Designing a minibinder against a HEAT repeat-containing protein

The target is a HEAT repeat-containing protein from Lentzea jiangxiensis, or possibly one domain of it.

Target sequence: MDGDIDNPRLLENSLAQAPADTFRHDLLALAVSRSPSIRAFAAHCWTQIGDSEEGIGRRLASDPAGVVRLALAHGLTSTAKTGIDDIRRILRDDCRFSVRAAVQQSDQRC

Starting binder sequence: MRRRRIERLIRRLRRALREFPPEEVARRILKILEALKGENEERNRLAEIMKRHVRSAVEEAKRTGDEEELRENLRAVIDLLKLLERYPD

Folding the sequences together gives this model.
Amino acid sequence: MDGDIDNPRLLENSLAQAPADTFRHDLLALAVSRSPSIRAFAAHCWTQIGDSEEGIGRRLASDPAGVVRLALAHGLTSTAKTGIDDIRRILRDDCRFSVRAAVQQSDQRC
Amino acid sequence: MRRRRIERLIRRLRRALREFPPEEVARRILKILEALKGENEERNRLAEIMKRHVRSAVEEAKRTGDEEELRENLRAVIDLLKLLERYPD
């Protein structure tokens, strides 16, 4: 029997156990949703948190849904995160032009 | 009391999603997200991320013609409005 990650009761319980910094905990719960749209939102959020796990970012960069990878690439344009060159490299080689274009926009050192 | 406002918005948007074209519902969601911003920076950041997500879903649906996928994406965003209750003004 597999767990139903999209079960509202189970997700609610997971969020209720978050530490006082709920943004980081909510991210973890959203990143494993069955919904690609919710995972894409989690990818955007991940880029906005300074002390979040790099492993989540790497998993989202390899997400099977293009909307998730695109959201991650867009979020990198405004990120304060450091040490994410591996993630940029993954997205730079994405099979979708829109993902590659979005990550190139974030690379403008601007 | 303030929590009830977002629950009412969710119910209205779910109804609208069943009854109106999804592009119109998307425009309503974008306006509501902007109106929900205030003094809490984390709330404002989440609202902007949700807006970007909505715009991305609309553009993808234009490319694919997949209206049902757009409705599913918008329903997910509507459900995510509840998250803003955790970041009050």

All structures and binding effects described here come from computation, not experiment.

What does His53Tyr, in the binder's third helix, do to the starting design? Predicted binding is essentially unchanged. Histidine hydrogen-bonds to the backbone of target Ser37, whereas tyrosine lies against target Ala40, Phe41 and His44. Binder Ile49 loses contact with target His44, and binder Glu60 loses its salt bridge to target Arg96, so gains and losses may cancel. The starting design remains the baseline for comparison.

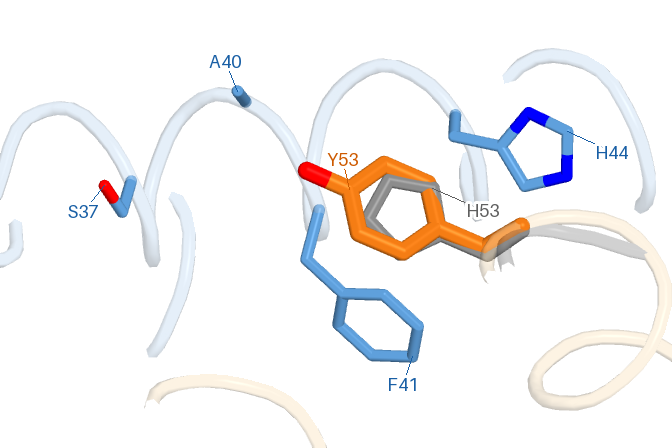
His53Tyr with the old binder laid onto the new pose, showing the old side chain in gray, the new one in orange, and target Ser37, Ala40, Phe41 and His44 in blue. Only one of the repeated predictions is pictured each time, with dashes for its possible hydrogen bonds; the text goes by what most predictions agree on, which may be fewer bonds.

How do Leu80Phe and Arg86Lys fare together in the fourth helix? The design underperforms in silico. In the baseline, Leu80 rests on target Phe41, while Arg86 bonds to the backbone of target Leu15 and forms a salt bridge with target Asp26. The variant cannot be placed reliably, so crowding by the ring and loss of arginine's hydrogen bonds are only possible explanations.

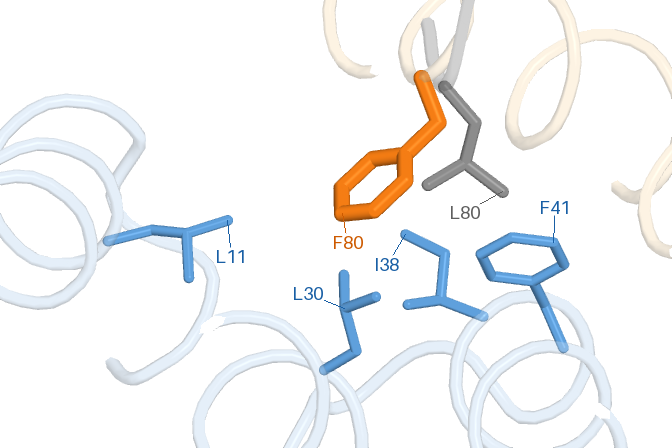
Leu80Phe laid onto the earlier pose, near target Leu11, Leu30, Ile38 and Phe41.

What happens with Glu72Ser, Asn73His and Asp79Glu, also in the fourth helix? Predicted binding is improved. Ser72 hydrogen-bonds to target Ser37, where glutamate had no lasting contact. His73 keeps asparagine's contact with that serine and also reaches target Val67. Neither acid at position 79 steadily engages the target, and binder Glu60 loses its salt bridge. A closer fit around target Ser37 plausibly helps, though no mutation is tested alone. All three enter the baseline.

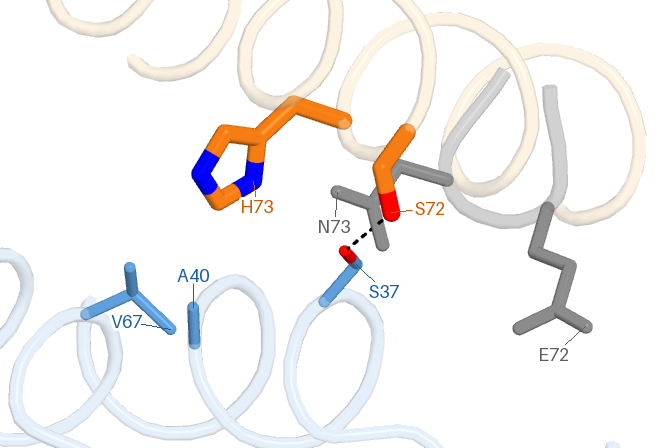
Asn73His and Glu72Ser beside target Ser37, Ala40 and Val67.

Does Glu69Met, earlier in the same helix, make a difference? Predicted affinity is lower, and glutamate stays. Glu69 lies against target Val67, which methionine only grazes. A hydrophobic side chain might seem a natural partner for valine, but here it gives up a charge without gaining any packing.

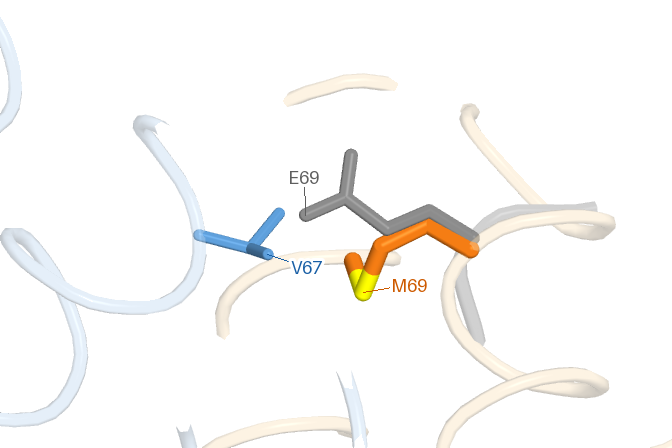
Glu69Met next to target Val67.

What is the effect of His53Phe in the third helix? The modelled interaction gets stronger. In the current baseline, His53 sits against target Ala40, Phe41 and His44 and hydrogen-bonds to the last. Phenylalanine keeps the packing without that bond. Binder Ser72 and His73 gain hydrogen bonds to target Ser37, while binder Leu46 and Tyr87 lose some packing. A wholly nonpolar ring may suit this patch better than histidine or tyrosine, although tyrosine was tried in a different background. Phe53 is carried forward.

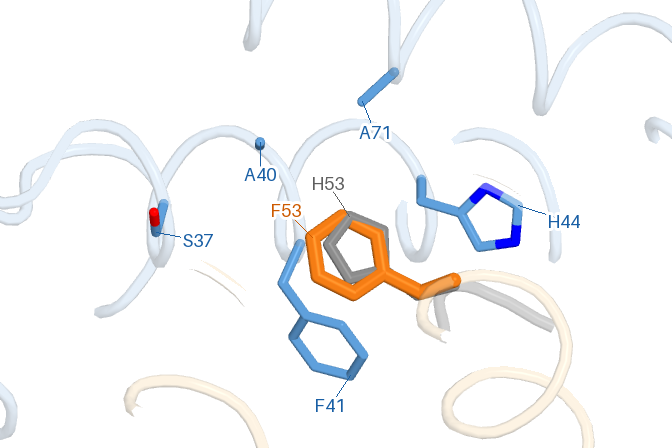
His53Phe among target Ser37, Ala40, Phe41, His44 and Ala71.

How does the binder respond to Ile49Lys and Met50Ile in the third helix, with Leu80Tyr in the fourth? Predicted binding is greatly reduced. All three original residues touch target Phe41, and binder Ile49 also meets target Cys45 and Gln48. No dependable pose emerges for the variant. Adding a charge, a branch near the backbone and a bulky ring around one phenylalanine may disrupt the fit, but their effects cannot be separated.

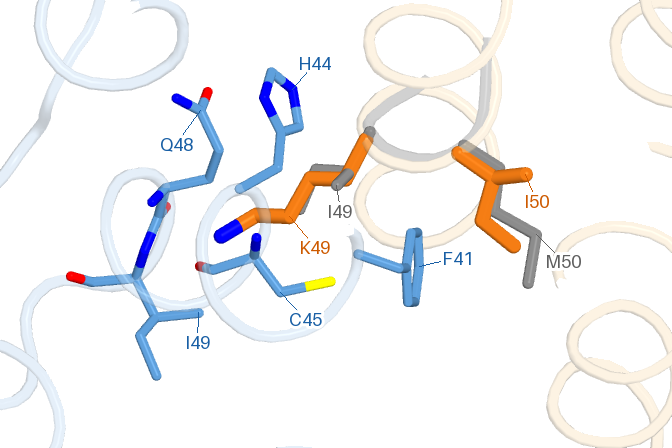
Binder mutations Ile49Lys and Met50Ile laid onto the earlier pose, with the target's Phe41, His44, Cys45, Gln48 and Ile49.

What about Ile49Asn with Ser56Tyr, both in the third helix? This design outperforms the baseline in silico. Asn49 keeps contact with target Phe41 and Cys45 and trades target Gln48 for Phe23. Where Ser56 hydrogen-bonded to target His74, tyrosine spreads across target His44, Ala71 and His74 and bonds to the backbone of that alanine. Binder Glu42 and Arg45 also engage target Phe23, and binder Leu46 regains target Phe41, though binder His73 and Arg86 lose some contacts. Tyrosine's reach is an appealing explanation, but either mutation could contribute. Both join the baseline.

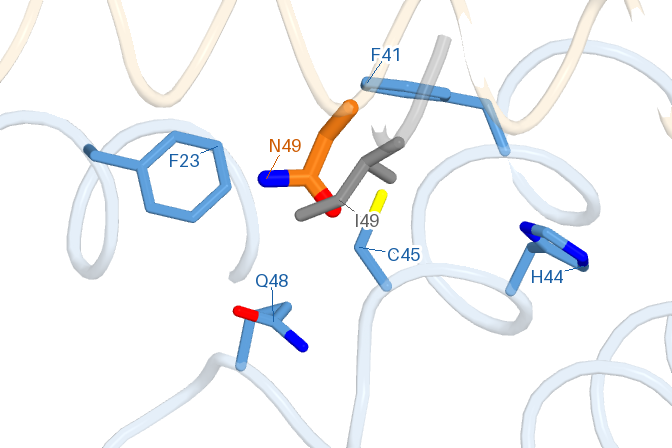
Ile49Asn with target Phe23, Phe41, His44, Cys45 and Gln48.

What follows from Glu69Asp in the fourth helix? The mutation is predicted to be neutral and is not kept. The shorter aspartate hardly reaches target Val67, on which glutamate rests. Methionine loosened the same contact and fared worse in an earlier baseline, which suggests that charge or polarity matters more here than packing.

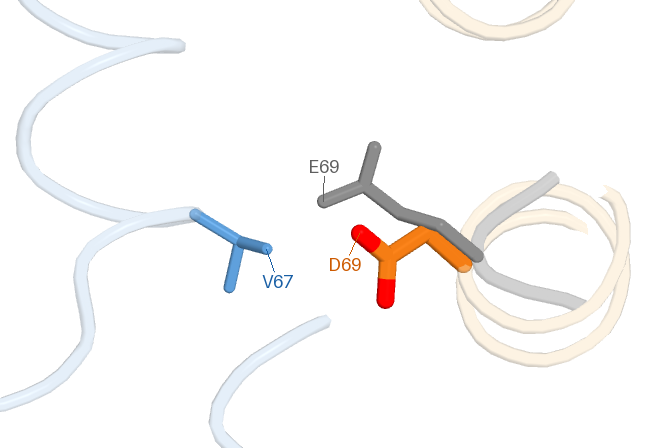
Glu69Asp beside target Val67.

How do Ala76Ile in the fourth helix and Tyr87Asn in the following loop affect the design? The modelled interaction gets much weaker. The binder adopts a different pose, with Ile76 on target Phe41 where alanine sat against target Ser37. Asn87 retains neither tyrosine's packing on target Thr22 nor its hydrogen bond to target Asp26. Extra bulk at a close approach, loss of the loop's anchor, or both could be responsible.

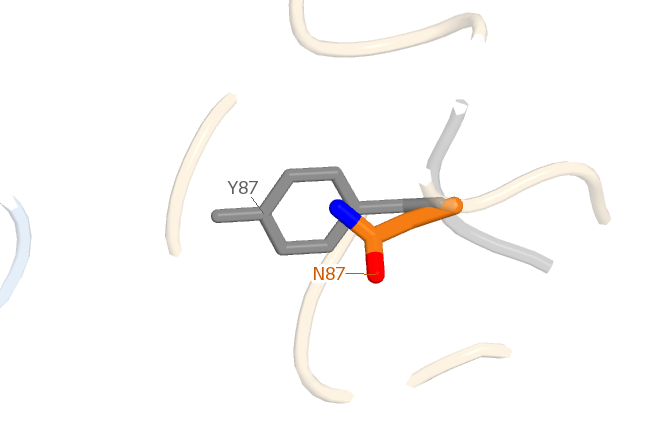
Tyr87Asn with the old binder laid onto the new pose and no target residue near enough to draw.

What comes of combining Glu42Thr and Leu46Trp in the third helix with Ser72Asn in the fourth? Predicted affinity is about the same, so the baseline stands. Tryptophan keeps leucine's contacts with target Phe23 and Phe41 and adds target Asp26, Leu27 and Leu30. Thr42 touches target Phe23 but lacks glutamate's bond to its backbone and contact with target Ala20, and Asn72 loses serine's bond to target Ser37. The broader packing may just offset the missing hydrogen bonds.

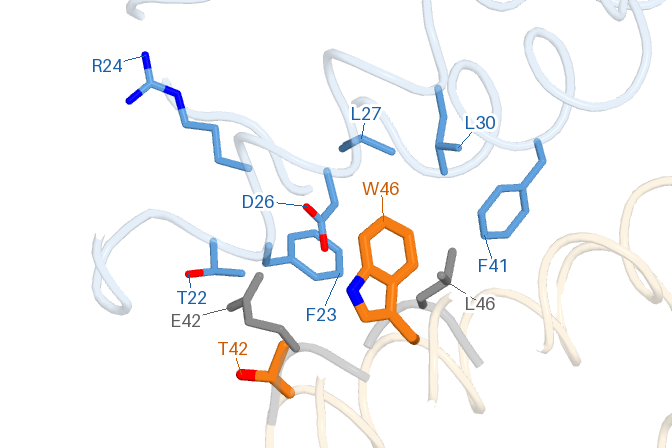
Leu46Trp and Glu42Thr with target residues including Phe23, Asp26, Leu27, Leu30 and Phe41.

Where do Asn49Ile, Leu80Asp and Tyr87Phe, spanning the third helix, fourth helix and end loop, take the design? Predicted affinity is far lower. The variant has no trustworthy pose, so the clues lie in the baseline. Leu80 sits on target Leu30 and Phe41, a hydrophobic surface where burying aspartate should be costly, and Phe87 lacks the hydroxyl that lets tyrosine bond to target Asp26. Isoleucine at binder position 49, beside target Phe41, was tolerated earlier and seems a less likely cause.

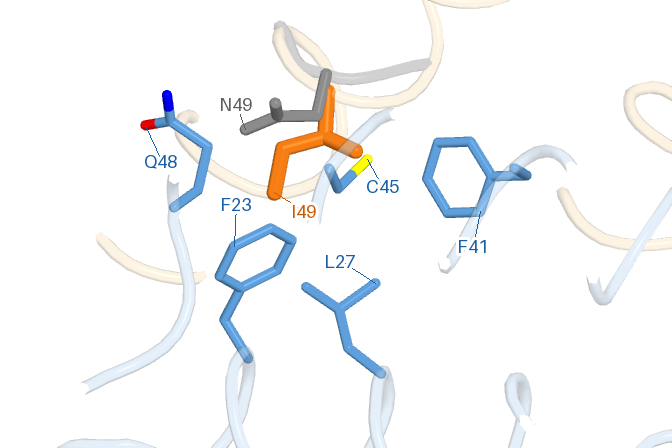
Asn49Ile laid onto the earlier pose, near target Phe23, Leu27, Phe41, Cys45 and Gln48.

What do Arg52Tyr, Phe53Val and Glu60Asp do along the third helix? Together they are predicted to be deleterious. Arg52 only brushed the target, while Tyr52 lies against target His44, Ala71 and His74 and bonds to the last. However, the pose shifts and binder Tyr56 loses target His44. Val53 keeps only target Phe41 of the ring's former partners, and Asp60 loses glutamate's contact with target Leu70. The new tyrosine apparently cannot make up for the shortened side chains.

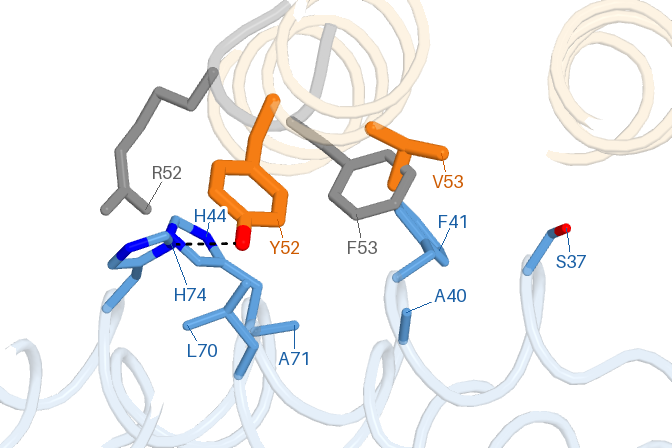
Phe53Val and Arg52Tyr with target residues including Ala40, Phe41, His44, Ala71 and His74.

Does pairing Arg52Asn in the third helix with Leu83Ile in the fourth change anything? Predicted binding holds roughly level, and neither is adopted. Position 52 remains at the fringe of target His44, while position 83 moves from target Asp26 to Leu30. Binder Ala76 and Pro88 pick up target Ile38 and Ala18, respectively, without evident benefit. Both mutated sites seem to allow some variation.

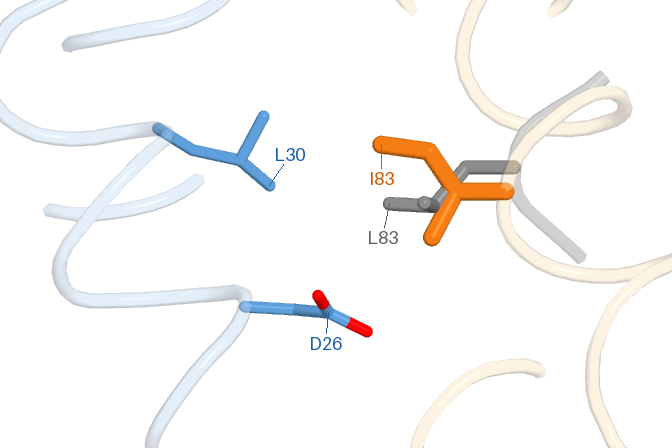
Leu83Ile beside target Asp26 and Leu30.

How does Arg45Ser, in the third helix, compare with the baseline? The two perform alike in silico, and arginine stays. Arg45 lies on target Phe23 and bonds to the backbone of target Gln48, whereas serine merely skims that phenylalanine. Binder Glu42 also loses its hydrogen bond. These contacts may be worth little, or new packing by binder Ala76 and Arg86 may compensate.

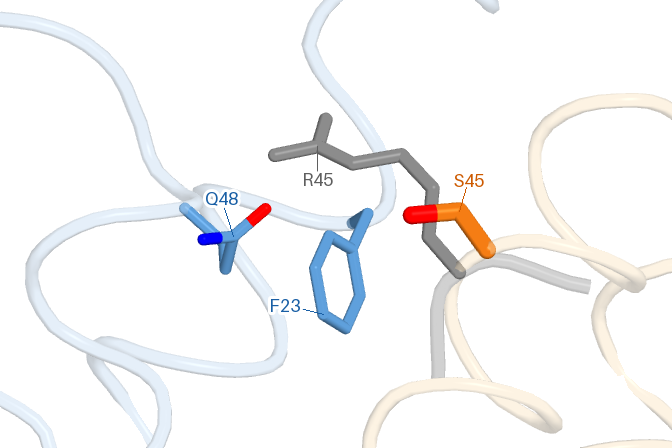
Arg45Ser near target Phe23 and Gln48.

What happens when the third helix carries Phe53Asn and Tyr56Phe? Predicted binding drops sharply. The baseline's rings cover target Ala40, Phe41, His44, Ala71 and His74, but the variant's placement is too uncertain to compare. Asparagine puts a small polar group on a largely nonpolar patch, and phenylalanine lacks a hydroxyl to offer the backbone of target Ala71. Either change could account for the loss.

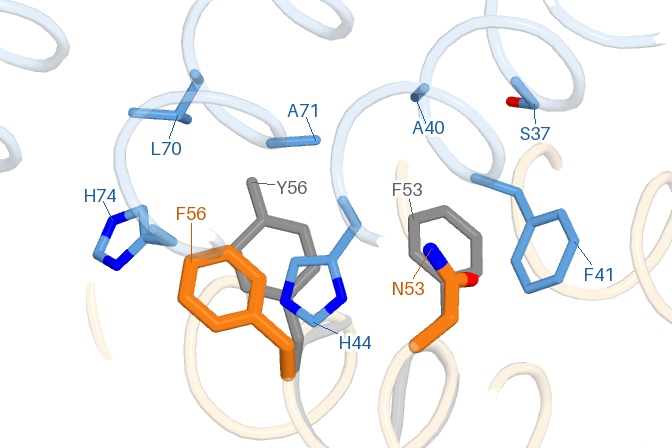
Tyr56Phe and Phe53Asn laid onto the earlier pose, with target residues including Ala40, Phe41, His44, Ala71 and His74.

And what of Arg63Ser, farther along that helix? The modelled interaction is about as strong as before, and the baseline is retained. Arginine makes only glancing contact with target His74, and serine has no steady partner, so there is probably little at this position to lose.

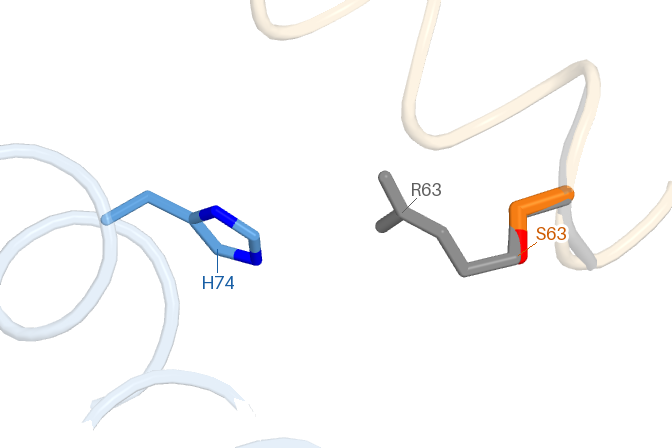
Arg63Ser near target His74.

How do Met50Tyr in the third helix and Leu83Arg in the fourth work together? The design underperforms by a wide margin in silico. Arg83 adds a salt bridge to target Asp26, which leucine simply touched. Yet Tyr50 loses methionine's hold on target Phe41 and scarcely meets target Phe23. The pose shifts, and binder Glu42, Arg45 and Leu46 lose contacts with those phenylalanines. A rigid ring may fit poorly where flexible methionine sat, though arginine could also drive the shift.

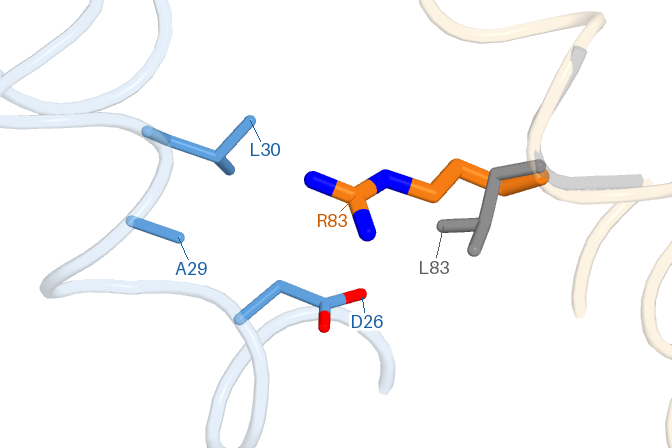
Leu83Arg with the old binder laid onto the new pose, beside target Asp26, Ala29 and Leu30.

What does His73Ser do in the fourth helix? It is predicted to be neutral and is left out. Histidine touches target Ser37 and Val67 and bonds to the former, while serine makes only faint contact. Binder Ser72 also loses its bond to target Ser37, and binder Arg52 gains one to the backbone of target His44. The contacts do not readily explain why so little changes.

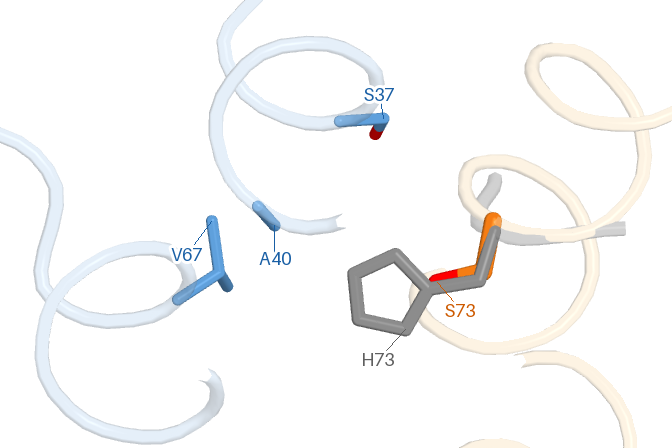
His73Ser with target Ser37, Ala40 and Val67.

What results from Glu42Trp and Tyr56Thr in the third helix, plus Ala76Asn in the fourth? Predicted affinity is much lower. Trp42 covers target Pro19, Ala20 and Phe23 but lacks glutamate's hydrogen bond, and Asn76 adds a bond to target Ser37 and contact with target Ile38. Thr56 keeps only target His74 of tyrosine's partners, and binder Asn49 moves off target Phe23 and Phe41. The added contacts seem unable to replace that packing, though no mutation can be singled out.

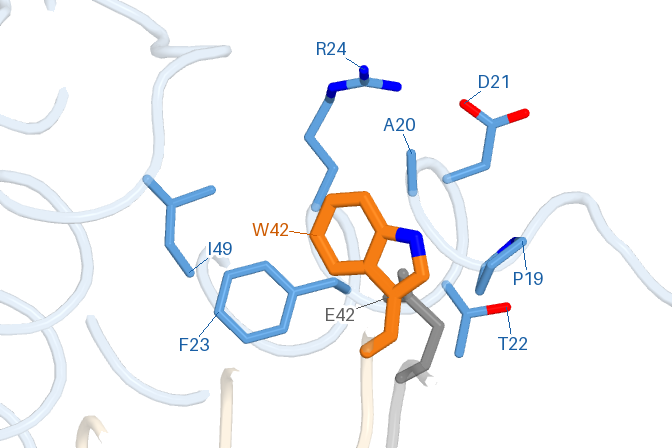
Glu42Trp with target residues including Pro19, Ala20 and Phe23.

The best design overall is the baseline carrying Ile49Asn, His53Phe, Ser56Tyr, Glu72Ser, Asn73His and Asp79Glu. Its predicted binding is far better than that of the starting design, and its interface is modelled with confidence.

Final binder sequence: MRRRRIERLIRRLRRALREFPPEEVARRILKILEALKGENEERNRLAENMKRFVRYAVEEAKRTGDEEELRSHLRAVIELLKLLERYPD

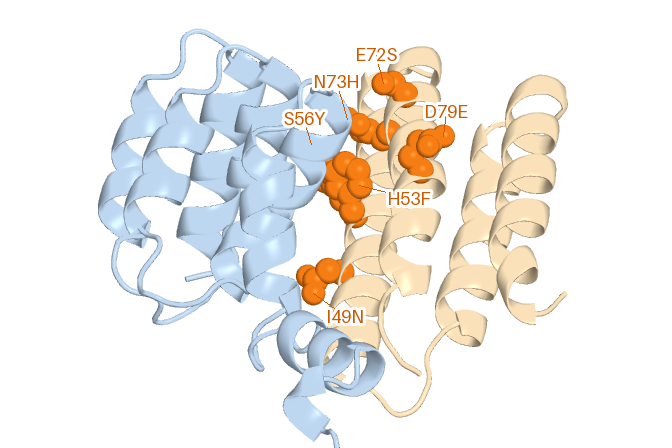
The final complex, with the target in pale blue, the binder in pale orange and side chains that differ from the start as orange spheres.

Against this target, the predictions favor a binder whose third and fourth helices surround target Phe41 with nonpolar side chains: Leu46, Met50, Phe53 and Leu80, with uncharged Asn49 alongside. Phenylalanine at position 53 has the most direct support, as the only improvement made by a lone mutation. The favored design extends this core with Tyr56, whose ring and hydroxyl suit target His44, Ala71 and His74. It also places small Ala76 and polar Ser72 and His73 around target Ser37, keeps an acid at binder position 69, and uses Tyr87 to bond to target Asp26. Binder positions 45, 63 and 73 each accept serine with little predicted change.

The predictions disfavor designs with a ring or a charge at binder position 80, a replacement for Met50, smaller residues at 53 or 56, larger ones at 76, or loss of Tyr87. These warnings all come from combined mutations, so each is tentative. Added contacts, even a salt bridge, do not rescue predicted binding in designs that lose packing around target Phe41 and His44.